The surface this binder covers lies mostly along the N-terminal stretch of its target, an Ig-like domain-containing protein. One strand there carries valines and a tryptophan, another is made largely of small residues such as glycine, alanine and serine, and the adjoining loops supply acidic side chains, a histidine and a second tryptophan.

The target sequence is: MVWVEEHTGDGGVASGGAWDKLPTILTVACEGGGDVQVTMQSQGTEVAAFSVGCPAGTAGTGSVAMEAGIVRPGSFTITVDASSQNVRWSLTVTQPE

The binder, a miniprotein of 63 residues, starts as: NEVVETLESALGDEVISLEKLEEYIDDNGIEVIKYRVILKNGKVYIADVFRKHGHPTYIWWRQ

The predicted pose of the binder on its target:
């Protein structure tokens, strides 16, 4: 499980310890006017890509669920490209049993 | 260097400078090292690297 608390602008995370026997859920919330483009790579292979709209007065959210086996064991990388540095976002990666 | 390799892969460019800004161990025994990262294209990031007893756990970065 990975938790990135609120961040503004472009950012990302790389983590180890993914299991290939569990599904993976990636969730992003954002606000501040604009959007974020989210991509996830598992050992160099893109396994998810989506965008989230980030309204100025409320939070937008988006998520993707990946079946077991899609995320390879070990490391993964998530990149967040924000449309402006005023966009605030957070993300969570979980592998529910 | 595992940190450099990870950042180059994630950011799509060569890391030309990795300057340690801060290092501490948190209440859970996790070593935290903060770096200023400069890429060949001139972009600058702050990266936090988290390690426990020789095991990489995660790296996150922000501009």
């Amino acid at each position: 499980m990975v938790w990135v608390e609120e961040h503004t602008g472009d950012g990302g995370v790389a983590s180890g310890g993914a299991w290939d026997k569990l599904p993976t859920i990636l969730t992003v919330a954002c606000e501040g006017g604009g959007d974020v483009q989210v991509t996830m790579q598992s050992q160099g292979t893109e396994v998810a890509a989506f965008s989230v709209g980030c309204p100025a007065g409320t939070a937008g959210t988006g998520s993707v669920a990946m079946e077991a086996g899609i995320v390879r064991p070990g490391s993964f990388t998530i990149t967040v490209d924000a449309s402006s540095q005023n966009v605030r976002w957070s993300l969570t990666v979980t592998q529910p049993e | 260097n595992e940190v450099v390799e990870t950042l180059e892969s994630a950011l799509g460019d060569e890391v030309i400078s990795l300057e340690k800004l801060e290092e501490y161990i948190d209440d859970n025994g996790i070593e935290v090292i903060k770096y200023r990262v400069i890429l060949k294209n001139g972009k600058v990031y702050i990266a936090d690297v988290f390690r426990k007893h020789g095991h990489p756990t995660y790296i996150w970065w922000r501009q």

The structures and binding outcomes here are all computational predictions, not experimental measurements. In each round a script makes one or more changes to the running best, at first the starting design, which the calculation cannot place reliably on the target.

What happens if the binder takes A to Q at position 10, in its first helix, and W to R at position 60, in its fourth strand? Neither old residue has contacts we can trust. The variant scores below the start and is dropped. Its placement is also uncertain, so the structure offers no explanation.

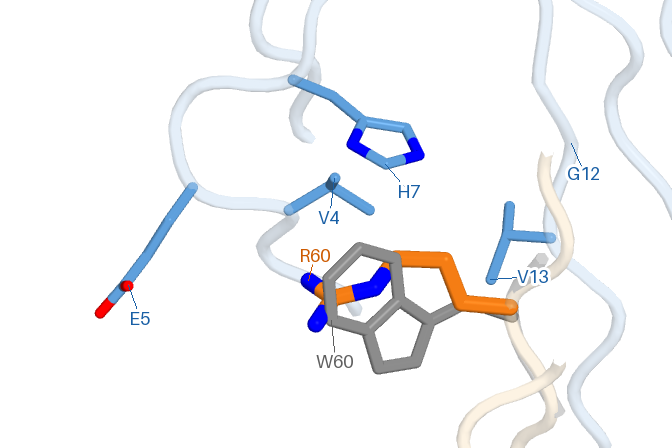
W to R at position 60, with the old side chain gray, the new one orange, and target residues V4, E5, H7, G12 and V13 blue. Only one of the repeated predictions is pictured each time, with dashes for its possible hydrogen bonds; a bond that most other predictions lack is treated as absent in the text.

How does the same tryptophan respond to a different change, W to F at position 60, made alone? Predicted affinity increases greatly, and this becomes the running best. The binder now has a defined pose, in which F60 lies against target G11, G12 and V13 and forms a backbone hydrogen bond with G12. A compact, nonpolar ring probably lets the two strands meet in a way that bulky tryptophan and charged arginine do not.

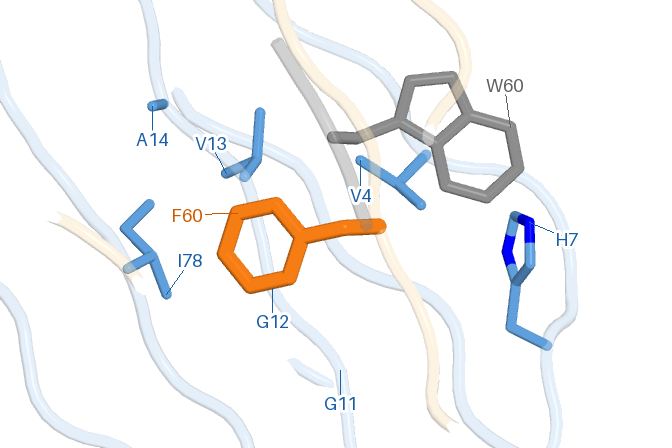
W to F at position 60, near target V4, H7, G11, G12 and V13.

What of I to R at position 38, in the second strand, together with F to W at position 60? Binder I38 has no lasting contact, while F60 covers target G11 to V13. The calculation strongly disfavors the pair, and the pose becomes uncertain again. That fits the earlier behavior of tryptophan here, though the arginine may contribute. F60 stays.

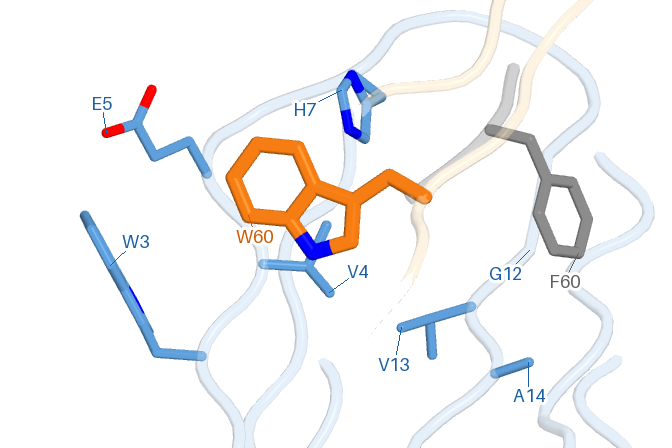
F to W at position 60, near target V4, H7, G12 and V13.

What does reversing a charge do, with D to K at position 27, a loop residue with no consistent target partner? Predicted affinity decreases, and the change is set aside. The lysine only grazes target E5, and the binder shifts. Its Y58 gains contacts with target V2 and W3 but loses a backbone hydrogen bond with A14, and the trade apparently does not pay.

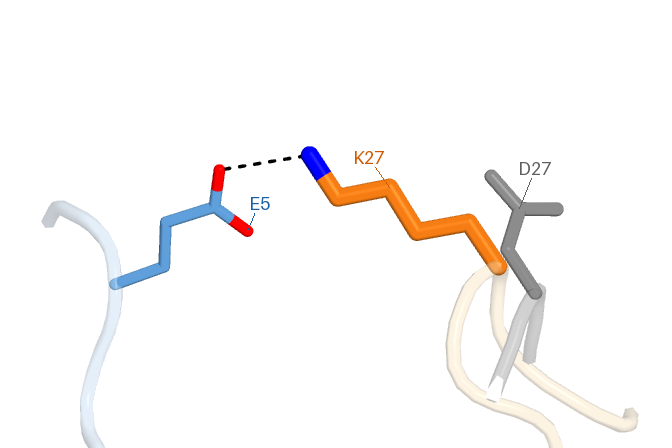
D to K at position 27 beside target E5, with the old binder laid onto the new pose.

How do four strand changes fare together: K to R at position 34, F to Y at position 50, W to F at position 61 and R to Y at position 62? The first two sites do not engage the target, whereas W61 rests on target H7, and R62 holds target D10 through a salt bridge and a backbone hydrogen bond. The set scores far below the running best and is discarded. No dependable pose remains. Disturbing the two contacting residues is a plausible cause, but no single change can be blamed.

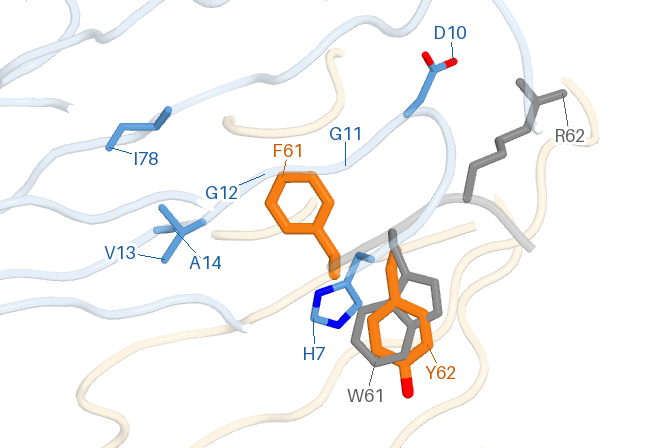
W to F at position 61 and R to Y at position 62, laid onto the earlier pose near target H7, D10 and G11.

And what about D to K at position 27, N to R at position 28 and H to E at position 55, all in loops, with R to Y at position 62? Binder D27 and N28 have no regular partners, H55 lies on target G16 and G17, and R62 pairs with target D10. The combination is computed to be favorable, and all four changes carry forward.

In a shifted pose, binder K27 and R28 both lean on target W3, and K27 forms a salt bridge with target E5. Binder Y62 meets target H7, E55 comes free, and Y58 reaches the target's first three residues. Long, positive side chains suit an aromatic ring beside an acid, which may explain the gain. Yet K27 was disfavored alone, so the credit belongs to the group.

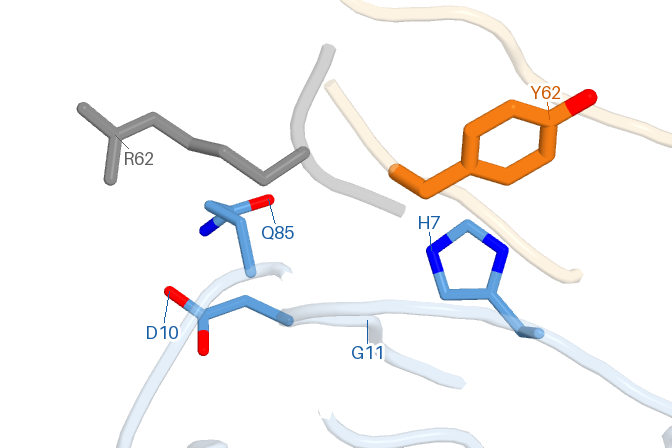
R to Y at position 62, near target H7, D10, G11 and Q85.

What follows from N to S at position 41, a loop site out of contact, with W to Y at position 61? Binder W61 now spans target G12, V13 and A14 and pairs its backbone with G12. Predicted affinity decreases sharply, so neither is kept. Y61 sits by target H7 instead, and binder Y58 loses the target's N-terminus, suggesting that the strand pairing has slipped in this variant.

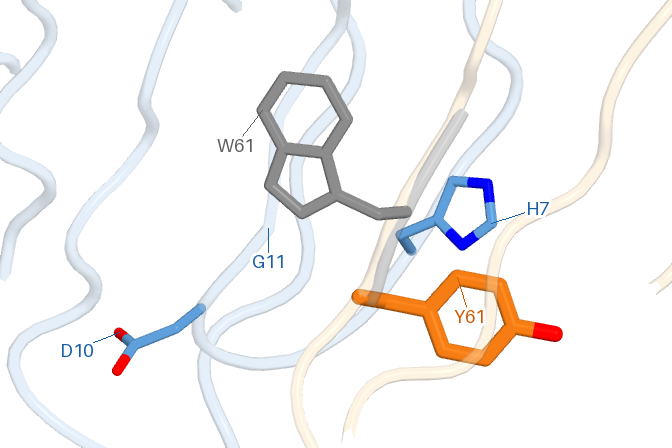
W to Y at position 61 near target H7, D10 and G11, with the old binder laid onto the new pose.

Suppose W to Y at position 61 comes with S to P at position 9, in the helix: what then? Binder S9 has no stable contact, and W61 covers target G12 to A14. This pair is strongly disfavored and dropped. Y61 again moves to target H7, and the salt bridge from binder K27 to target E5 breaks. Proline may also strain the helix, though its effect is not isolated.

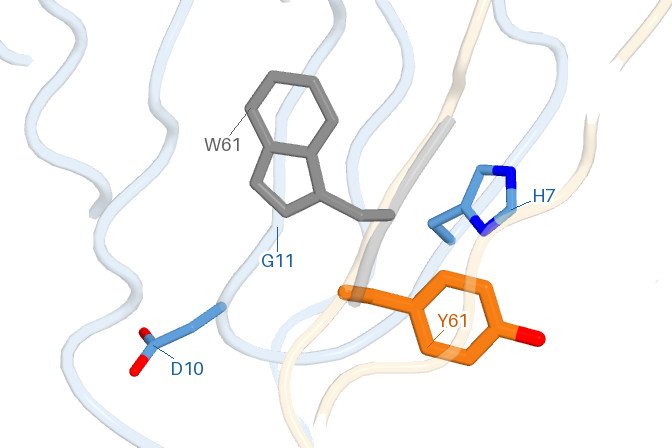
W to Y at position 61, with the old binder superposed on the new pose beside target H7, D10 and G11.

What is the effect of E to R at position 19, a first-strand residue that does not engage the target? Predicted affinity is essentially unchanged, and the running best stands. The arginine finds no partner either, which is probably why the charge reversal matters so little.

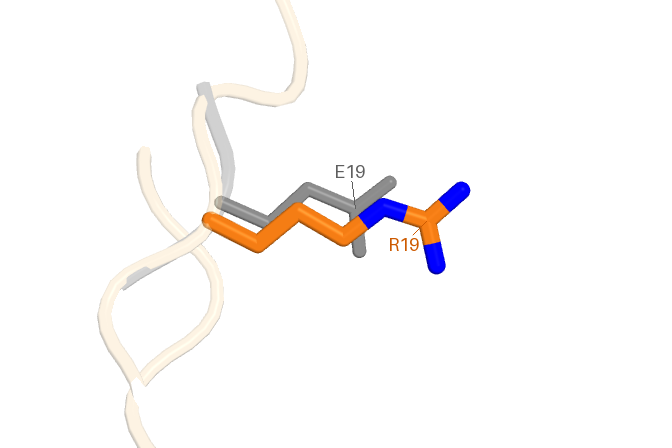
E to R at position 19, with no target residue near enough to draw.

Where does E to A at position 22, another first-strand site without a partner, lead when joined to W to Y at position 61, the residue over target G12 to A14? The variant scores far below the running best and is rejected. Y61 ends up at target H7, while binder K27 loses its salt bridge and Y58 leaves target M1 and V2. The displaced pose is the likely cost, but the tyrosine has not been tested alone.

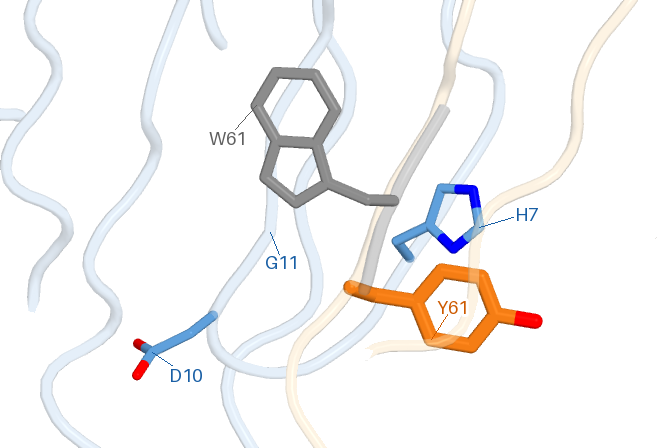
Target H7, D10 and G11 around W to Y at position 61, with the old binder overlaid on the new pose.

How does the fourth strand take Y to L at position 58 and I to M at position 59? Binder Y58 touches target M1, V2, W3 and S15 and hydrogen-bonds to the W3 backbone, while I59 pairs its backbone with target A14. The changes are computed to be highly unfavorable and are not kept. M59 preserves the backbone bond, but L58 reaches only target S15, and binder K27 and R28 lose contacts too. Leucine has neither the length nor the hydroxyl of tyrosine, which makes it the likelier cause.

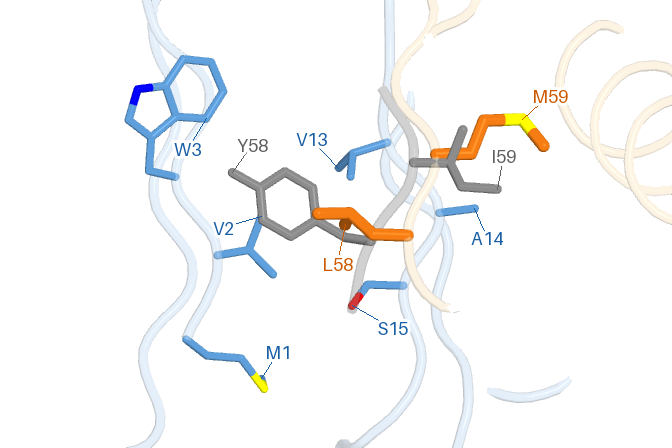
Y to L at position 58 and I to M at position 59, near target M1 to W3 and V13 to S15.

What comes of K to M at position 27, Y to Q at position 58, F to V at position 60 and W to S at position 61? On the target, the lysine touches W3 and E5, the tyrosine the N-terminus and S15, the phenylalanine V4, H7, G11 and W89, and the tryptophan G12 to A14. Predicted affinity decreases steeply, and the running best holds. The binder can no longer be placed with confidence, presumably because three rings and a salt bridge disappear at once.

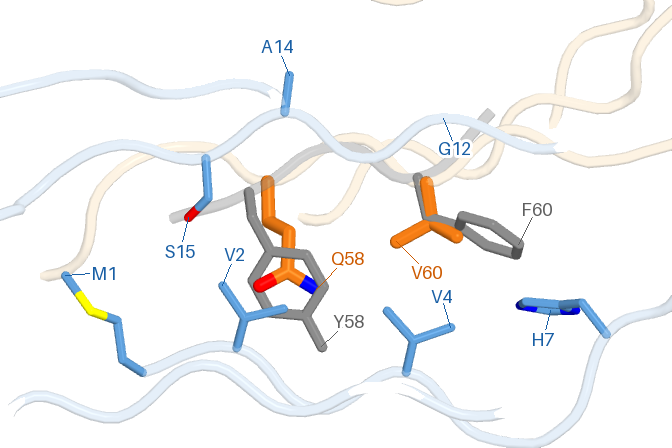
Y to Q at position 58 and F to V at position 60, near target M1, V2, V4, H7 and S15.

What if we make T to R at position 57 and Y to W at position 58? Binder T57, in a loop, just brushes target S15 and G16, and Y58 holds the target's N-terminus. The calculation disfavors the pair, which is left behind. R57 makes a backbone hydrogen bond to target S15, and W58 keeps the tyrosine's neighbors and adds target V13, but the hydrogen bond to target W3 is gone. Extra ring surface seems not to replace that bond.

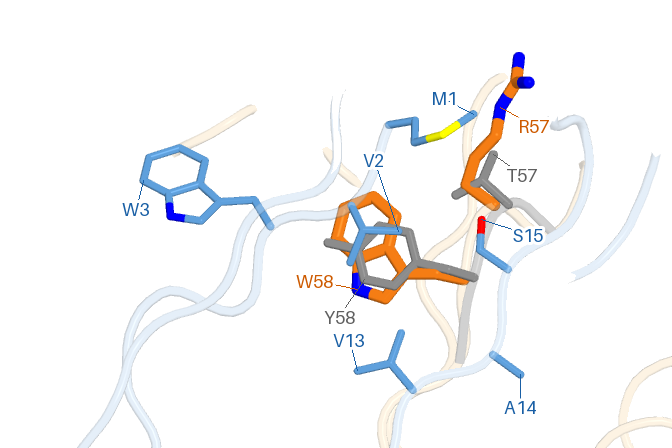
T to R at position 57 and Y to W at position 58, near target M1, V2, W3, V13 and S15.

How does H to K at position 53, a loop site without target contact, combine with W to Y at position 61, where the tryptophan lies along target G12 to A14? The variant scores above the running best and replaces it. This time Y61 keeps the backbone bond with target G12 and rests on G12 and V13. Binder T6 gains target A14 and S15, and binder P56 gains target W19, although Y58 and F60 shed some contacts. Tyrosine thus appears acceptable at position 61 provided the strands stay aligned. K53 has no steady partner, so the contacts do not explain why this pairing differs from the earlier three.

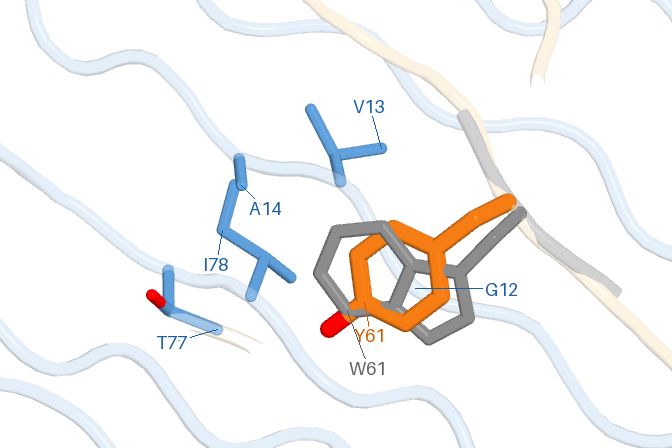
W to Y at position 61, near target G12, V13, A14, T77 and I78.

What does R to G at position 28 do, where the arginine lies against target W3? Predicted affinity decreases greatly, so R28 stays. Glycine makes no lasting contact, the pose shifts, binder K27 leaves target W3, and T6 leaves target A14 and S15. Since this change comes alone, it shows that the position matters. The arginine probably steadies the pose against the tryptophan ring, and glycine may also loosen the loop.

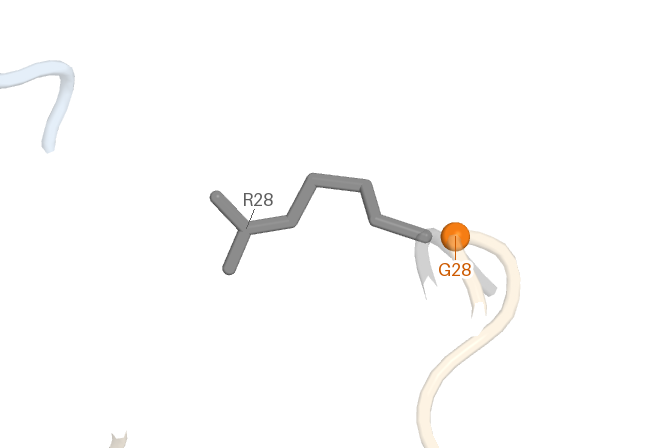
R to G at position 28, with the old binder laid onto the new pose and no target residue near enough to draw.

What should we expect from T to S at position 6, K to H at position 27, P to Q at position 56 and I to F at position 59? The old residues meet, in order, target A14 and S15, W3 and E5, W19, and the A14 backbone. The set is computed to be unfavorable and is dropped. S6 loses contact, H27 gives up target W3 and trades the E5 salt bridge for a hydrogen bond, and Q56 leaves target W19 to hydrogen-bond with S15 and G17. F59 keeps its backbone bond and adds packing on target A14. The new contacts apparently fall short of those lost.

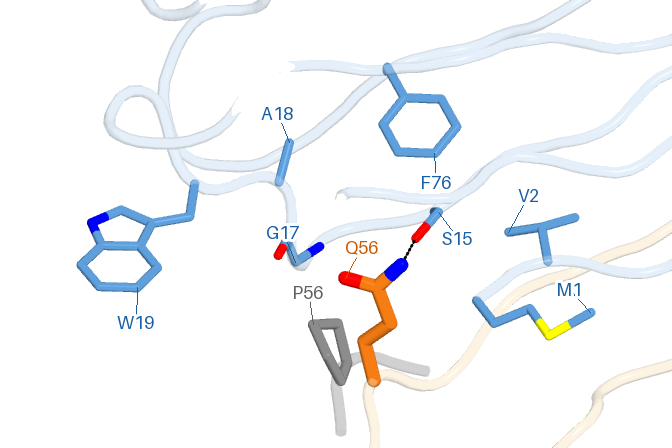
P to Q at position 56, near target S15, G17, A18 and W19.

And how do E to Q at position 55 and F to Y at position 60 fare? Binder E55 only skims target M1, while F60 sits among target V4, H7 and W89. The calculation strongly disfavors the pair, and neither is adopted. Y60 keeps those neighbors and even hydrogen-bonds to H7, but Q55 has no partner, and binder T6 and P56 lose target S15 and W19 respectively. The hydroxyl may be costly to bury or may nudge the binder, though the glutamine cannot be ruled out.

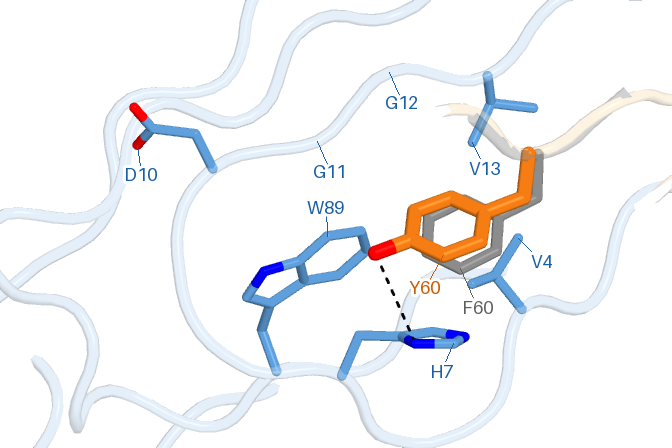
F to Y at position 60, near target V4, H7, G11 and W89.

The best design overall comes from round 14 and scores far above the start, with a confidently predicted interface. It carries K27, R28, K53, E55, F60, Y61 and Y62, and its sequence is: NEVVETLESALGDEVISLEKLEEYIDKRGIEVIKYRVILKNGKVYIADVFRKKGEPTYIFYYQ

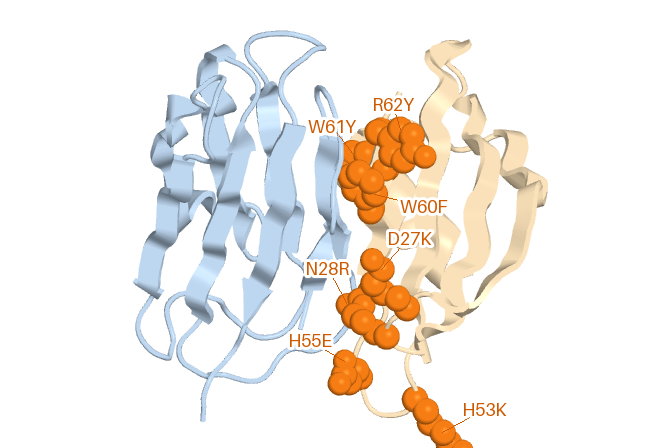
The whole final complex, with the target pale blue, the binder pale orange, and side chains that differ from the start as orange spheres.

What, then, does this target want? The predictions favor a binder strand whose backbone pairs with target A14 and G12 through positions 59 and 61. Position 60 does best with phenylalanine against target V4, H7 and W89, and position 58 with tyrosine, which touches target V2 and hydrogen-bonds to W3. Position 61 takes tryptophan or, depending on the accompanying changes, tyrosine, and binder Y62 covers target H7. Long, positive side chains at positions 27 and 28 together engage target W3 and E5, while binder T6 and P56 extend the interface over target A14, S15 and W19.

The calculation disfavors designs with tryptophan, arginine, tyrosine or valine at position 60, a replacement for Y58, or glycine at position 28, although several of these were tried only alongside other changes. It also disfavors variants that pull the paired strands out of alignment, even when they gain contacts elsewhere.